How does a protein grip helices whose surface mixes tyrosine rings with charged and polar side chains? The rings call for close nonpolar contact, while their neighbours give up water reluctantly unless they get a hydrogen bond in return. That is the problem posed by this site on an archaeal ArnR1-like winged helix-turn-helix domain-containing protein, and the binder facing it is a nanobody. Every structure and outcome here is a computational prediction, untested by experiment.

Target sequence: MTRSKSPPPSKAAERLMEYLDIIKMAQDQRGKALWYDIYRRAGNQYQTDSMIQYLQDNGLIGGNKEEGYHMTEKGHTWHDILKKHRDLVGVLTRELSGDRRKEW

Starting nanobody: EVQLVESGGGLVRAGGSLRLSCAASLRSSTLSIRGMGWFRQDPGKEREFVAAIIWSSGSTSYPDSVKGRFTISKDNARNAVYLQMNNLKPEDTAVYYCAVDASDGDPPEEFNYWGQGTQVTVSS

In silico complex, binder last:
């Protein structure tokens, strides 16, 4: 079920943010995310392996299944950028739809 | 865009085997295959996941209903996948669809291009 070769840019950014959130939430105290801990959050094996492959190919995570995965410096940078983008969109959406109507 | 050509379906007795094939033709030089898989569907029912393979790593996944009986494999040179179906049961009767996860660099989403399907019928 797809009608497009690629998603809109905002959807691609949200998906990447979700992936990096999953890695961050799966990390232990040393910053290592084991495959199973990623799997528990991703939901199925294909999505887990596909996500990991994408993140590794783009240099956003390092490591391997045996030793665990970690977010690289590039991964942290992109995660911070994407989080600020999401926060800004949230603020703008509330500003446009929110309490102004009630003051009138 | 991606074109998918499935083959290998047919009629087989319970306990028998079939091998399905699917070849992908990529129409864009910016697209690459990240994974391919097989799904199946009975009339009036929802489509069921059967098998998938990650293109670069070769990692495979299956639901419990087919584990140990079905094997997915790939041929990188031909952009093709195969489904070896052993010990077939009447409940495996369905239209089998090939699917591909292809992208031009965006994060993965689920399978976005689909074949037209090939009928597999397993008689008792």
């Amino acid at each position: 079920m797809t009608r497009s070769k690629s998603p809109p840019p905002s959807k691609a950014a949200e998906r990447l943010m979700e992936y990096l959130d999953i890695i961050k939430m799966a990390q232990d105290q040393r910053g290592k995310a084991l495959w199973y801990d990623i799997y528990r959050r991703a939901g199925n094996q294909y999505q887990t392996d596909s996500m990991i492959q994408y993140l590794q190919d783009n240099g956003l995570i390092g490591g391997n299944k045996e030793e665990g995965y970690h977010m690289t410096e590039k991964g942290h940078t992109w995660h911070d950028i994407l989080k600020k983008h999401r926060d800004l969109v949230g603020v703008l959406t509330r500003e446009l739809s929110g309490d102004r109507r009630k003051e009138w | 865009e991606v074109q998918l050509v499935e083959s290998g379906g047919g009629l087989v007795r319970a306990g028998g085997s079939l091998r399905l094939s699917c070849a992908a033709s990529l129409r864009s030089s910016t697209l690459s295959i990240r994974g391919m898989g097989w799904f199946r569907q009975d009339p009036g029912k929802e489509r069921e996941f059967v098998a998938a393979i990650i293109w670069s790593s070769g990692s495979t996944s299956y639901p419990d209903s087919v584990k140990g009986r079905f094997t997915i494999s790939k041929d990188n040179a031909r952009n093709a996948v195969y489904l070896q179906m052993n010990n077939l049961k009447p409940e495996d009767t369905a239209v089998y669809y090939c699917a591909v996860d292809a992208s031009d660099g965006d994060p993965p989403e689920e399978f976005n291009y689909w074949g037209q399907g090939t009928q597999v019928t397993v008689s008792s």

Residues are numbered sequentially along each chain, without an antibody numbering scheme. In the starting model, the nanobody's CDR2 loop lies along target residues Gln45 to Gln53, while CDR3 reaches from target Tyr46 across to Ala12, Arg15, Leu16, Tyr19 and Tyr54. Mutations are always made in the best nanobody so far, the working design.

## Design 1: Ala52 and Ser61

Which way does affinity move with serine in place of Ala52 and isoleucine in place of Ser61?

Prediction: It stays about where it was. Within CDR2, Ile61 adds contact with target Tyr46, but Ser52 nearly lets go of that ring. Hydrogen bonds from binder Ser59 to target Asp49 and from the binder's Thr60 backbone to target Gln45 also disappear. Gains and losses may cancel, and the starting design stays.

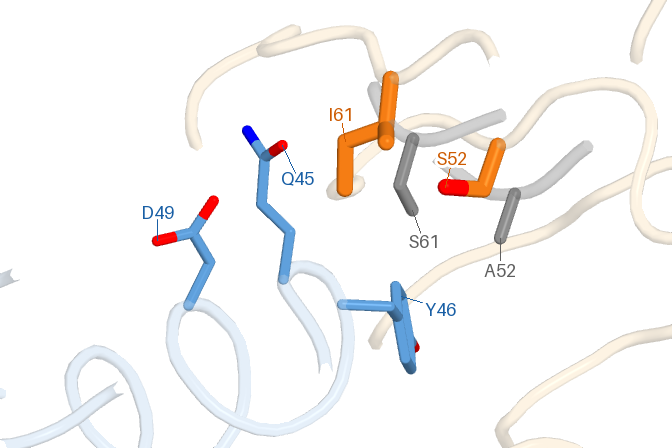
Isoleucine in place of Ser61 and serine in place of Ala52 near target Gln45, Tyr46 and Asp49, with old side chains gray, new ones orange and target residues blue. Each close-up shows one of several predicted models, with close polar atoms joined by dashes; the description keeps to bonds found in a majority of the models.

## Design 2: Pro107 and Tyr113

Where does histidine in place of Pro107, with asparagine in place of Tyr113, land relative to the working design?

Prediction: Far below it. Pro107 in CDR3 nestles among target Ala12, Arg15, Leu16, Tyr19 and Tyr54, whereas binder Tyr113 only grazes target Lys5. The variant cannot be placed reliably on the target. A polar ring in that largely nonpolar pocket is the likelier culprit, though neither mutation is tested alone.

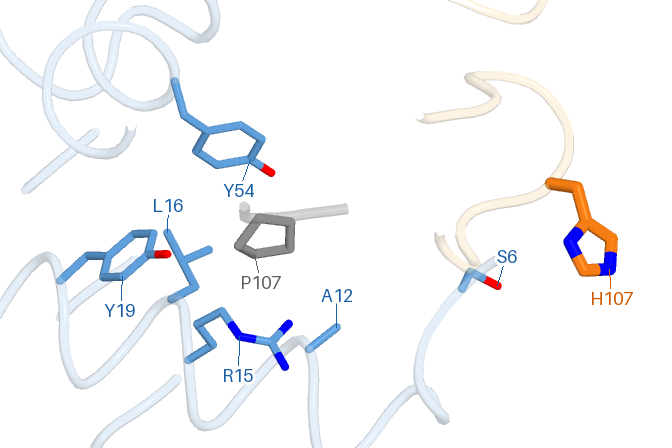
Histidine in place of Pro107, overlaid on the earlier pose near target Ala12, Tyr19 and Tyr54.

## Design 3: Gly35 and Ser57

A quick check on aspartate in place of Gly35 and histidine in place of Ser57: gain, loss, or wash?

Prediction: A large loss. Gly35 in CDR1 skims target Tyr46, and Ser57 in CDR2 skims target Gln53. No dependable complex emerges after the change. Crowding a charge against the tyrosine could be costly, but the histidine may contribute too.

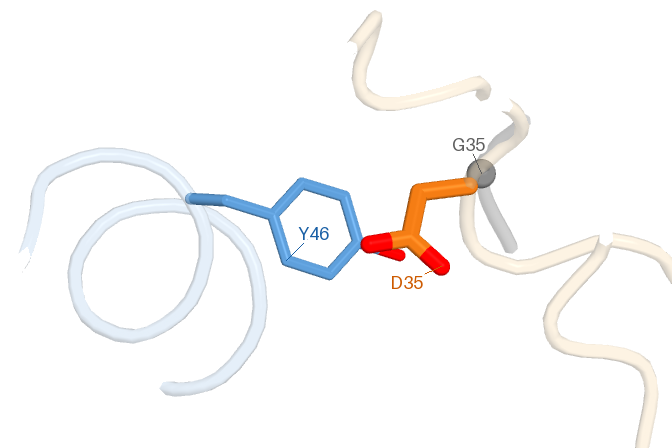
Aspartate in place of Gly35, overlaid on the earlier pose beside target Tyr46.

## Design 4: Pro107 and Tyr113

What happens to affinity with glycine in place of Pro107 and alanine in place of Tyr113?

Prediction: It falls steeply. The nanobody's position on the target becomes uncertain. Glycine has no side chain to fill proline's pocket and also loosens the backbone. Removing the Tyr113 ring, despite its minor target contact, might further unsettle CDR3.

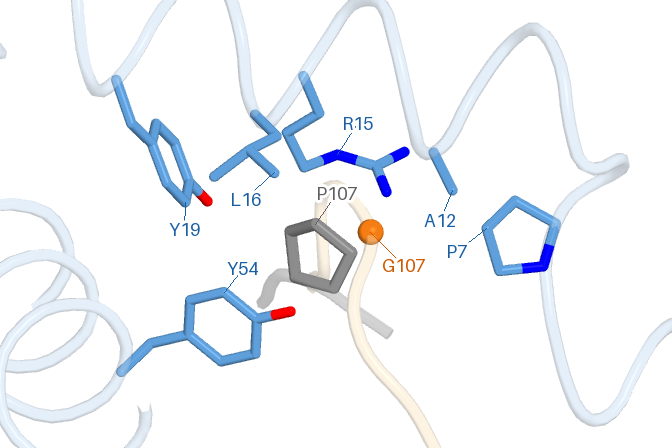
Glycine in place of Pro107, overlaid on the earlier pose near target Leu16, Tyr19 and Tyr54.

## Design 5: Pro107 and Phe111

Where does glycine in place of Pro107 rank when paired with proline in place of Phe111?

Prediction: Far below the working design. This pair removes both the pocket-filling proline and the CDR3 phenyl ring that rests against target Tyr46. No convincing binding arrangement remains, plausibly because separate nonpolar footholds go at once.

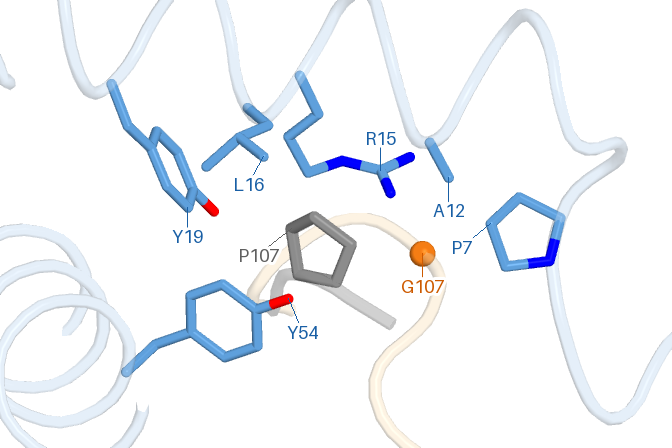
Glycine in place of Pro107, superimposed on the earlier pose among target Ala12, Arg15 and Tyr54.

## Design 6: Ile54 and Pro107

Is leucine in place of Ile54, with isoleucine in place of Pro107, a gain, a loss, or a wash?

Prediction: A wash. Binder Leu54 keeps the contacts with target Tyr46, Asp49 and Ser50, and Ile107 meets the same pocket residues as proline. CDR3 does lose backbone hydrogen bonds to target Tyr19 and Tyr54. The pocket apparently can accept another nonpolar side chain, but neither mutation is kept.

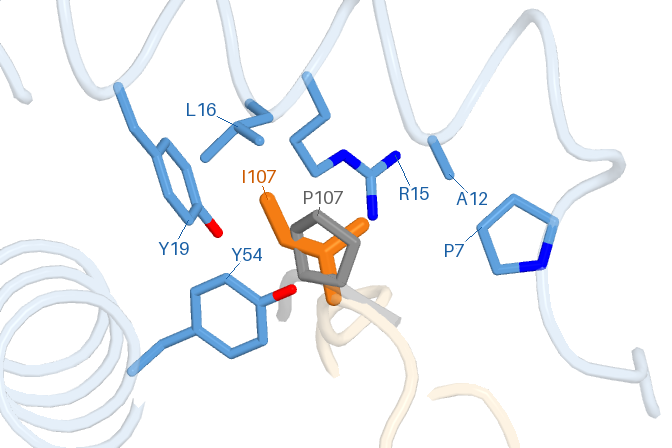
Isoleucine in place of Pro107 among target Ala12, Arg15, Leu16, Tyr19 and Tyr54.

## Design 7: Gly35 and Ser56

Which way does affinity go with alanine in place of Gly35 and valine in place of Ser56?

Prediction: Essentially nowhere. Alanine's methyl group reaches target Tyr46. Valine, lacking serine's hydroxyl, trades a hydrogen bond to target Gln53 for simple contact, and binder Ile54 now touches that glutamine too. The exchange seems roughly even, and the working design is unchanged.

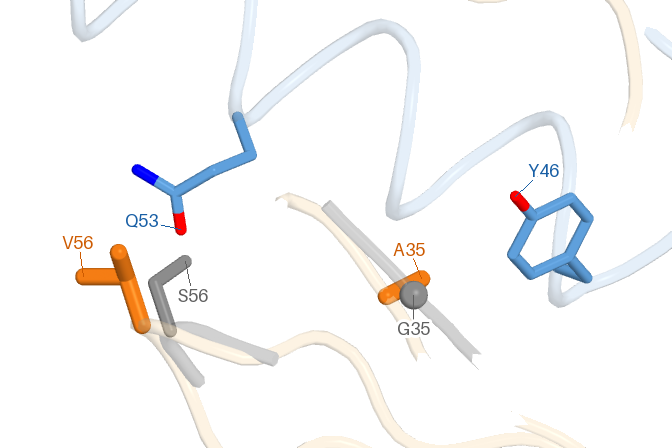
Valine in place of Ser56 and alanine in place of Gly35, with target Tyr46 and Gln53.

## Design 8: Ala52 and Pro107

Where do proline in place of Ala52 and lysine in place of Pro107 leave the nanobody?

Prediction: Far below the working design. There is no trustworthy pose to inspect. Lysine would bring a long, charged chain to the pocket by target Leu16, while proline could distort CDR2 where Ala52 meets target Tyr46. Either might be enough.

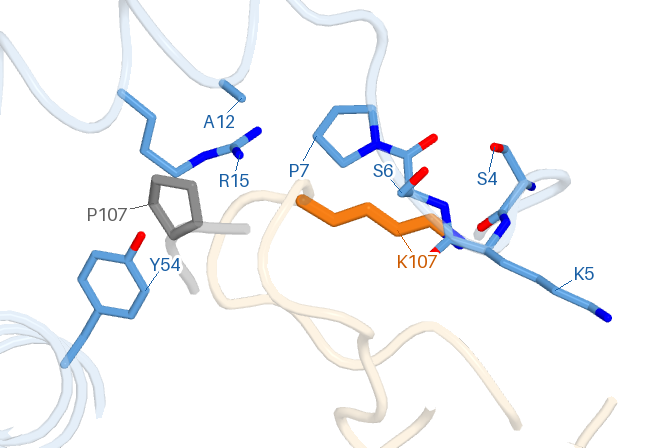
Lysine in place of Pro107, overlaid on the earlier pose near target Ala12, Arg15 and Tyr54.

## Design 9: Ser61

A quick check on tyrosine in place of Ser61: gain, loss, or wash?

Prediction: A gain. Serine touches only target Gln45, but tyrosine spreads across Gln45, Tyr46 and Asp49 and hydrogen bonds to the aspartate. This appears to outweigh losing the hydrogen bonds from binder Ser59 and Thr60, along with binder Ile54's contact with target Ser50. A ring tipped with a hydroxyl suits such a mixed surface. Tyr61 joins the working design.

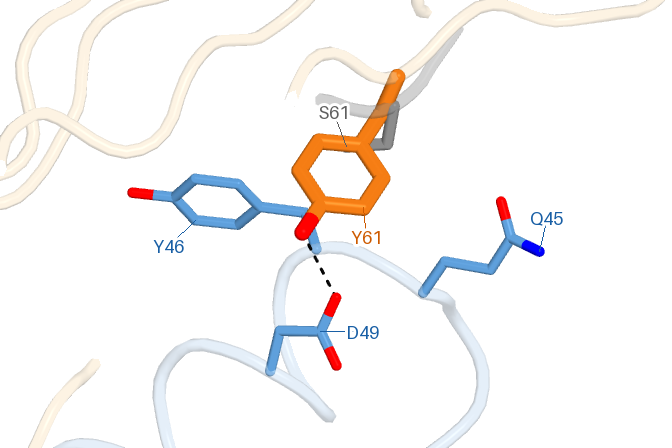
Tyrosine in place of Ser61 beside target Gln45, Tyr46 and Asp49.

## Design 10: Ile54 and Glu109

Which direction does affinity take with leucine in place of Ile54 and serine in place of Glu109?

Prediction: Upward. Binder Leu54 holds on to target Tyr46 and Asp49 and recovers contact with Ser50. In CDR3, Ser109 lies against target Arg15, as the glutamate does in the working design. Leucine's shape may fit better alongside Tyr61, but the credit cannot be divided. Both mutations carry forward.

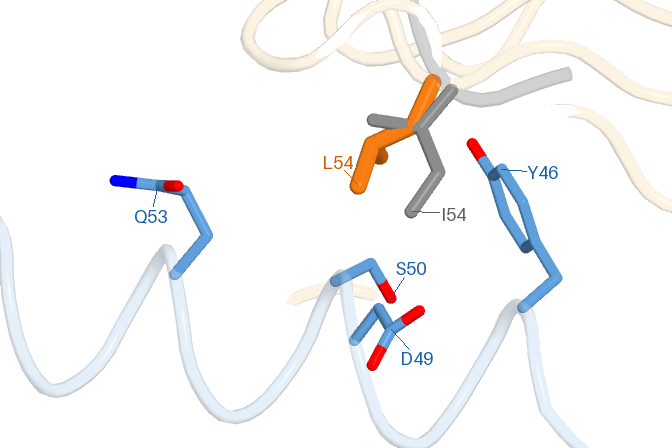
Leucine in place of Ile54 beside target Tyr46, Asp49, Ser50 and Gln53.

## Design 11: Asp104 and Asn112

Where does asparagine in place of Asp104, with glutamine in place of Asn112, land against the working design?

Prediction: Above it. Neither new CDR3 side chain touches the target consistently, and Asn112's faint contact with target Lys5 is gone. Binder Asp101 does settle against target Tyr46, suggesting an indirect effect on the loop, but the contacts offer no clear explanation. Both mutations are kept.

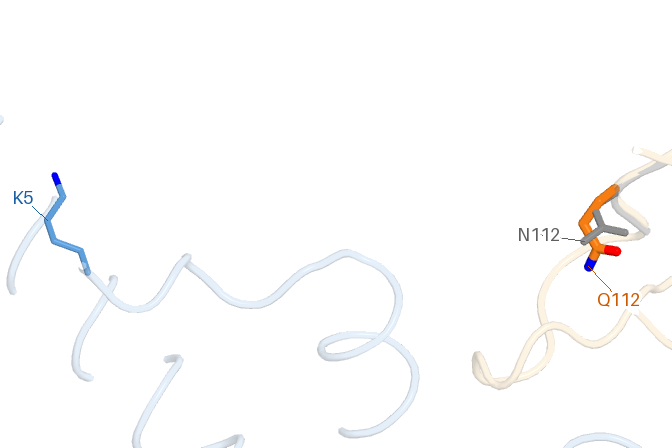
Glutamine in place of Asn112, shown with target Lys5.

## Design 12: Gly35

Tyrosine in place of Gly35: gain, loss, or wash?

Prediction: A large loss. Glycine sits just within reach of target Tyr46, and this mutation alone leaves the complex without a reliable pose. Since the alanine variant is tolerated and the aspartate variant is not, there is probably room here for only a very small residue.

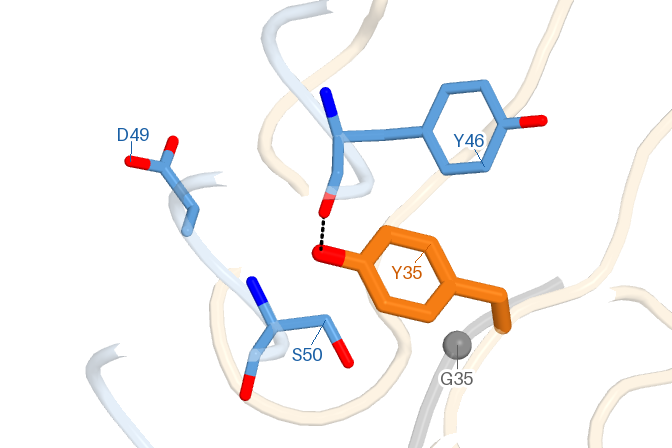
Tyrosine in place of Gly35, overlaid on the earlier pose near target Tyr46, Asp49 and Ser50.

## Design 13: Leu54 and Tyr61

How does affinity respond to isoleucine in place of Leu54 and serine in place of Tyr61?

Prediction: It drops sharply. Both positions return to their starting residues. Binder Ile54 touches the same partners as leucine, but Ser61 keeps only target Gln45, giving up Tyr46 and the hydrogen bond to Asp49. That points to the missing tyrosine as the likelier cause.

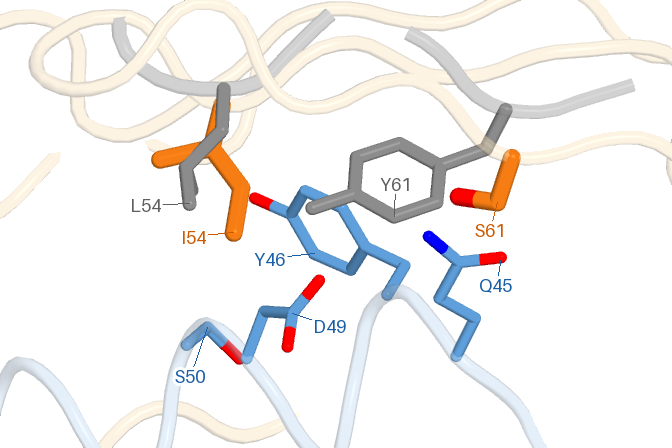
Isoleucine in place of Leu54 and serine in place of Tyr61, with target Gln45, Tyr46, Asp49 and Ser50.

## Design 14: Tyr61 and Ser109

Where does serine in place of Tyr61 land when combined with phenylalanine in place of Ser109?

Prediction: Below the working design. Position 61 again loses target Tyr46 and Asp49, and binder Asp106 leaves target Ala12. The hydrogen bonds from binder Ser59 and Thr60 return, and Phe109 adds one through its backbone to target Arg15, but these seem to compensate only partly.

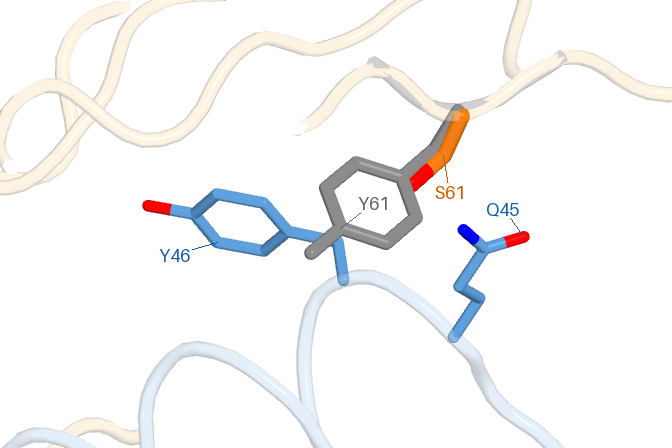
Serine in place of Tyr61 near target Gln45 and Tyr46, with the old binder overlaid on the new pose.

## Design 15: Pro108 and Ser109

A quick check on phenylalanine in place of both Pro108 and Ser109: gain, loss, or wash?

Prediction: A loss. CDR3 changes partners. Phe109 takes over Pro108's place against target Tyr19, Ser50 and Tyr54 and reaches Met51, while Phe108 moves to target Pro7, Lys11, Ala12 and Arg15. Binder Leu54 loses target Ser50. The rings find plenty to touch, but perhaps at the cost of the loop's fit.

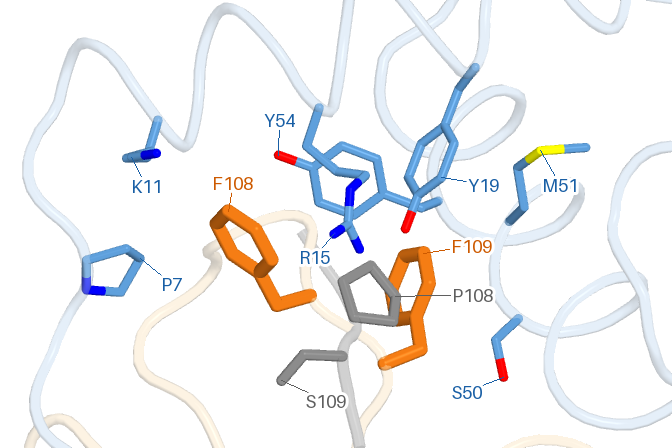
Phenylalanine in place of Pro108 and Ser109 near target Arg15, Tyr19 and Tyr54, with the old binder overlaid on the new pose.

## Design 16: Pro107 and Ser109

Which way does affinity move with leucine in place of Pro107 and histidine in place of Ser109?

Prediction: Far downward. The nanobody shifts, leaving Leu107 against only target Pro7 and Ala12, while His109 moves from target Arg15 to Tyr54. Binder Gly105 loses its backbone hydrogen bond to that tyrosine. Given the earlier tolerance of isoleucine at 107, either side-chain shape matters or the histidine drives the shift.

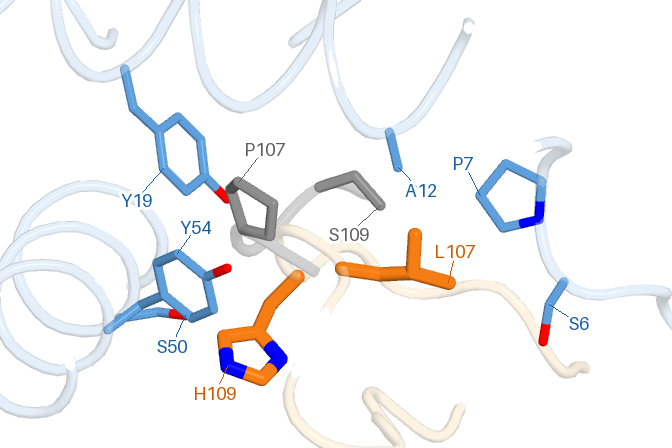
Leucine in place of Pro107 and histidine in place of Ser109 near target Pro7, Ala12 and Tyr54, with the old binder overlaid on the new pose.

## Design 17: Ser56 and Phe111

How does tyrosine in place of Ser56, with tryptophan in place of Phe111, rank against the working design?

Prediction: Below it. Tyr56 only brushes target Gln53, where serine makes a hydrogen bond. Trp111 stays against target Tyr46, and binder Gln112 gains a backbone hydrogen bond to target Ser4. The lost bond or the added bulk could be responsible.

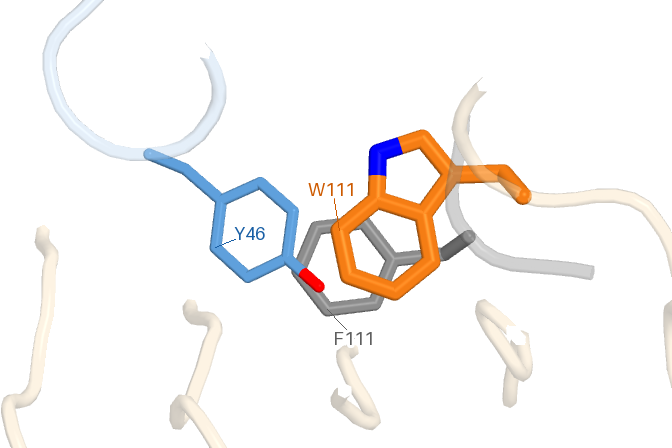
Tryptophan in place of Phe111 beside target Tyr46.

## Design 18: Tyr61

Is leucine in place of Tyr61 a gain, a loss, or a wash?

Prediction: A large loss. The nanobody no longer docks with any certainty. Leucine offers neither a flat ring for target Gln45 and Tyr46 nor a hydroxyl for target Asp49, so nonpolar bulk alone appears insufficient.

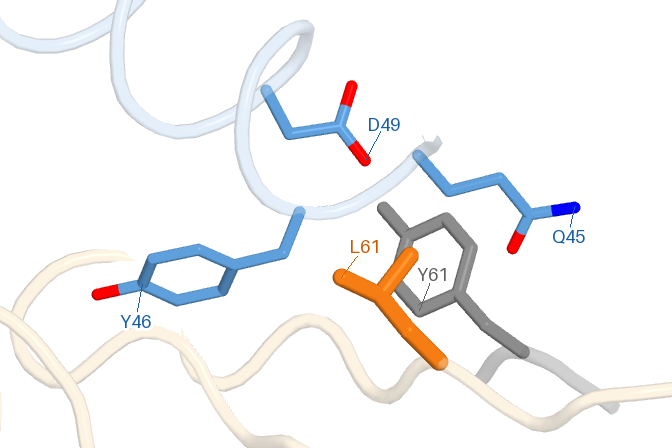
Leucine in place of Tyr61, with target Gln45, Tyr46 and Asp49.

## Design 19: Ile53 and Tyr61

Where does affinity go with methionine in place of Ile53 and histidine in place of Tyr61?

Prediction: Steeply downward. The contacts do not explain it. His61 retains tyrosine's partners, including the hydrogen bond to target Asp49, and binder position 53 remains at the fringe of target Tyr46. The smaller ring may make weaker versions of those interactions, or methionine may disturb CDR2.

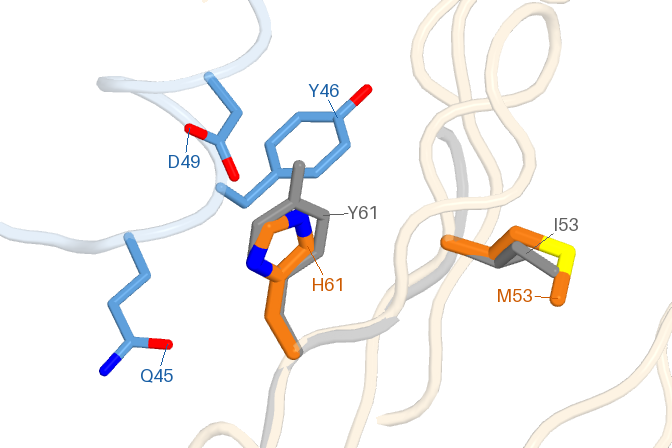
Histidine in place of Tyr61 and methionine in place of Ile53 near target Gln45, Tyr46 and Asp49, with the old binder overlaid on the new pose.

## What this target wants

The best nanobody overall is design 11: EVQLVESGGGLVRAGGSLRLSCAASLRSSTLSIRGMGWFRQDPGKEREFVAAILWSSGSTYYPDSVKGRFTISKDNARNAVYLQMNNLKPEDTAVYYCAVDASNGDPPSEFQYWGQGTQVTVSS

It carries Leu54, Tyr61, Asn104, Ser109 and Gln112. It is predicted to be far better than the start, with moderate confidence in the modelled interface.

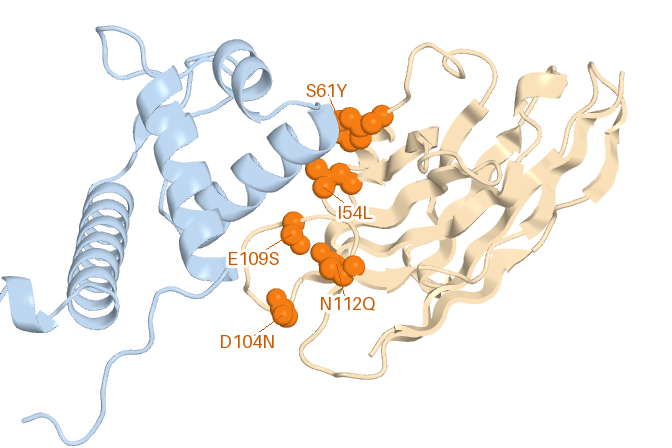
The final complex, with the target pale blue, the nanobody pale orange and side chains that differ from the start as orange spheres.

In CDR2, the predictions favor tyrosine at position 61, spanning target Gln45 and Tyr46 and hydrogen bonding to Asp49. It is the only improvement traced to a single mutation. Binder Ala52, Leu54, Asp101 and Phe111 complete the surroundings of target Tyr46, while the small, polar Ser56 meets target Gln53 through a hydrogen bond that appears negotiable.

In CDR3, they favor compact nonpolar residues, Pro107 and Pro108, against target Tyr19 and Tyr54, with the loop backbone hydrogen bonding to both. Isoleucine at 107 is tolerated in one pairing. Asn104, Ser109 and Gln112, like Leu54, are supported only as members of pairs.

The predictions argue against replacing binder Tyr61, going larger than alanine at position 35, or putting glycine or a polar or charged residue at 107. Designs with large rings at 108 or 109 also fall behind, which suggests that this site rewards a well-seated loop more than extra bulk.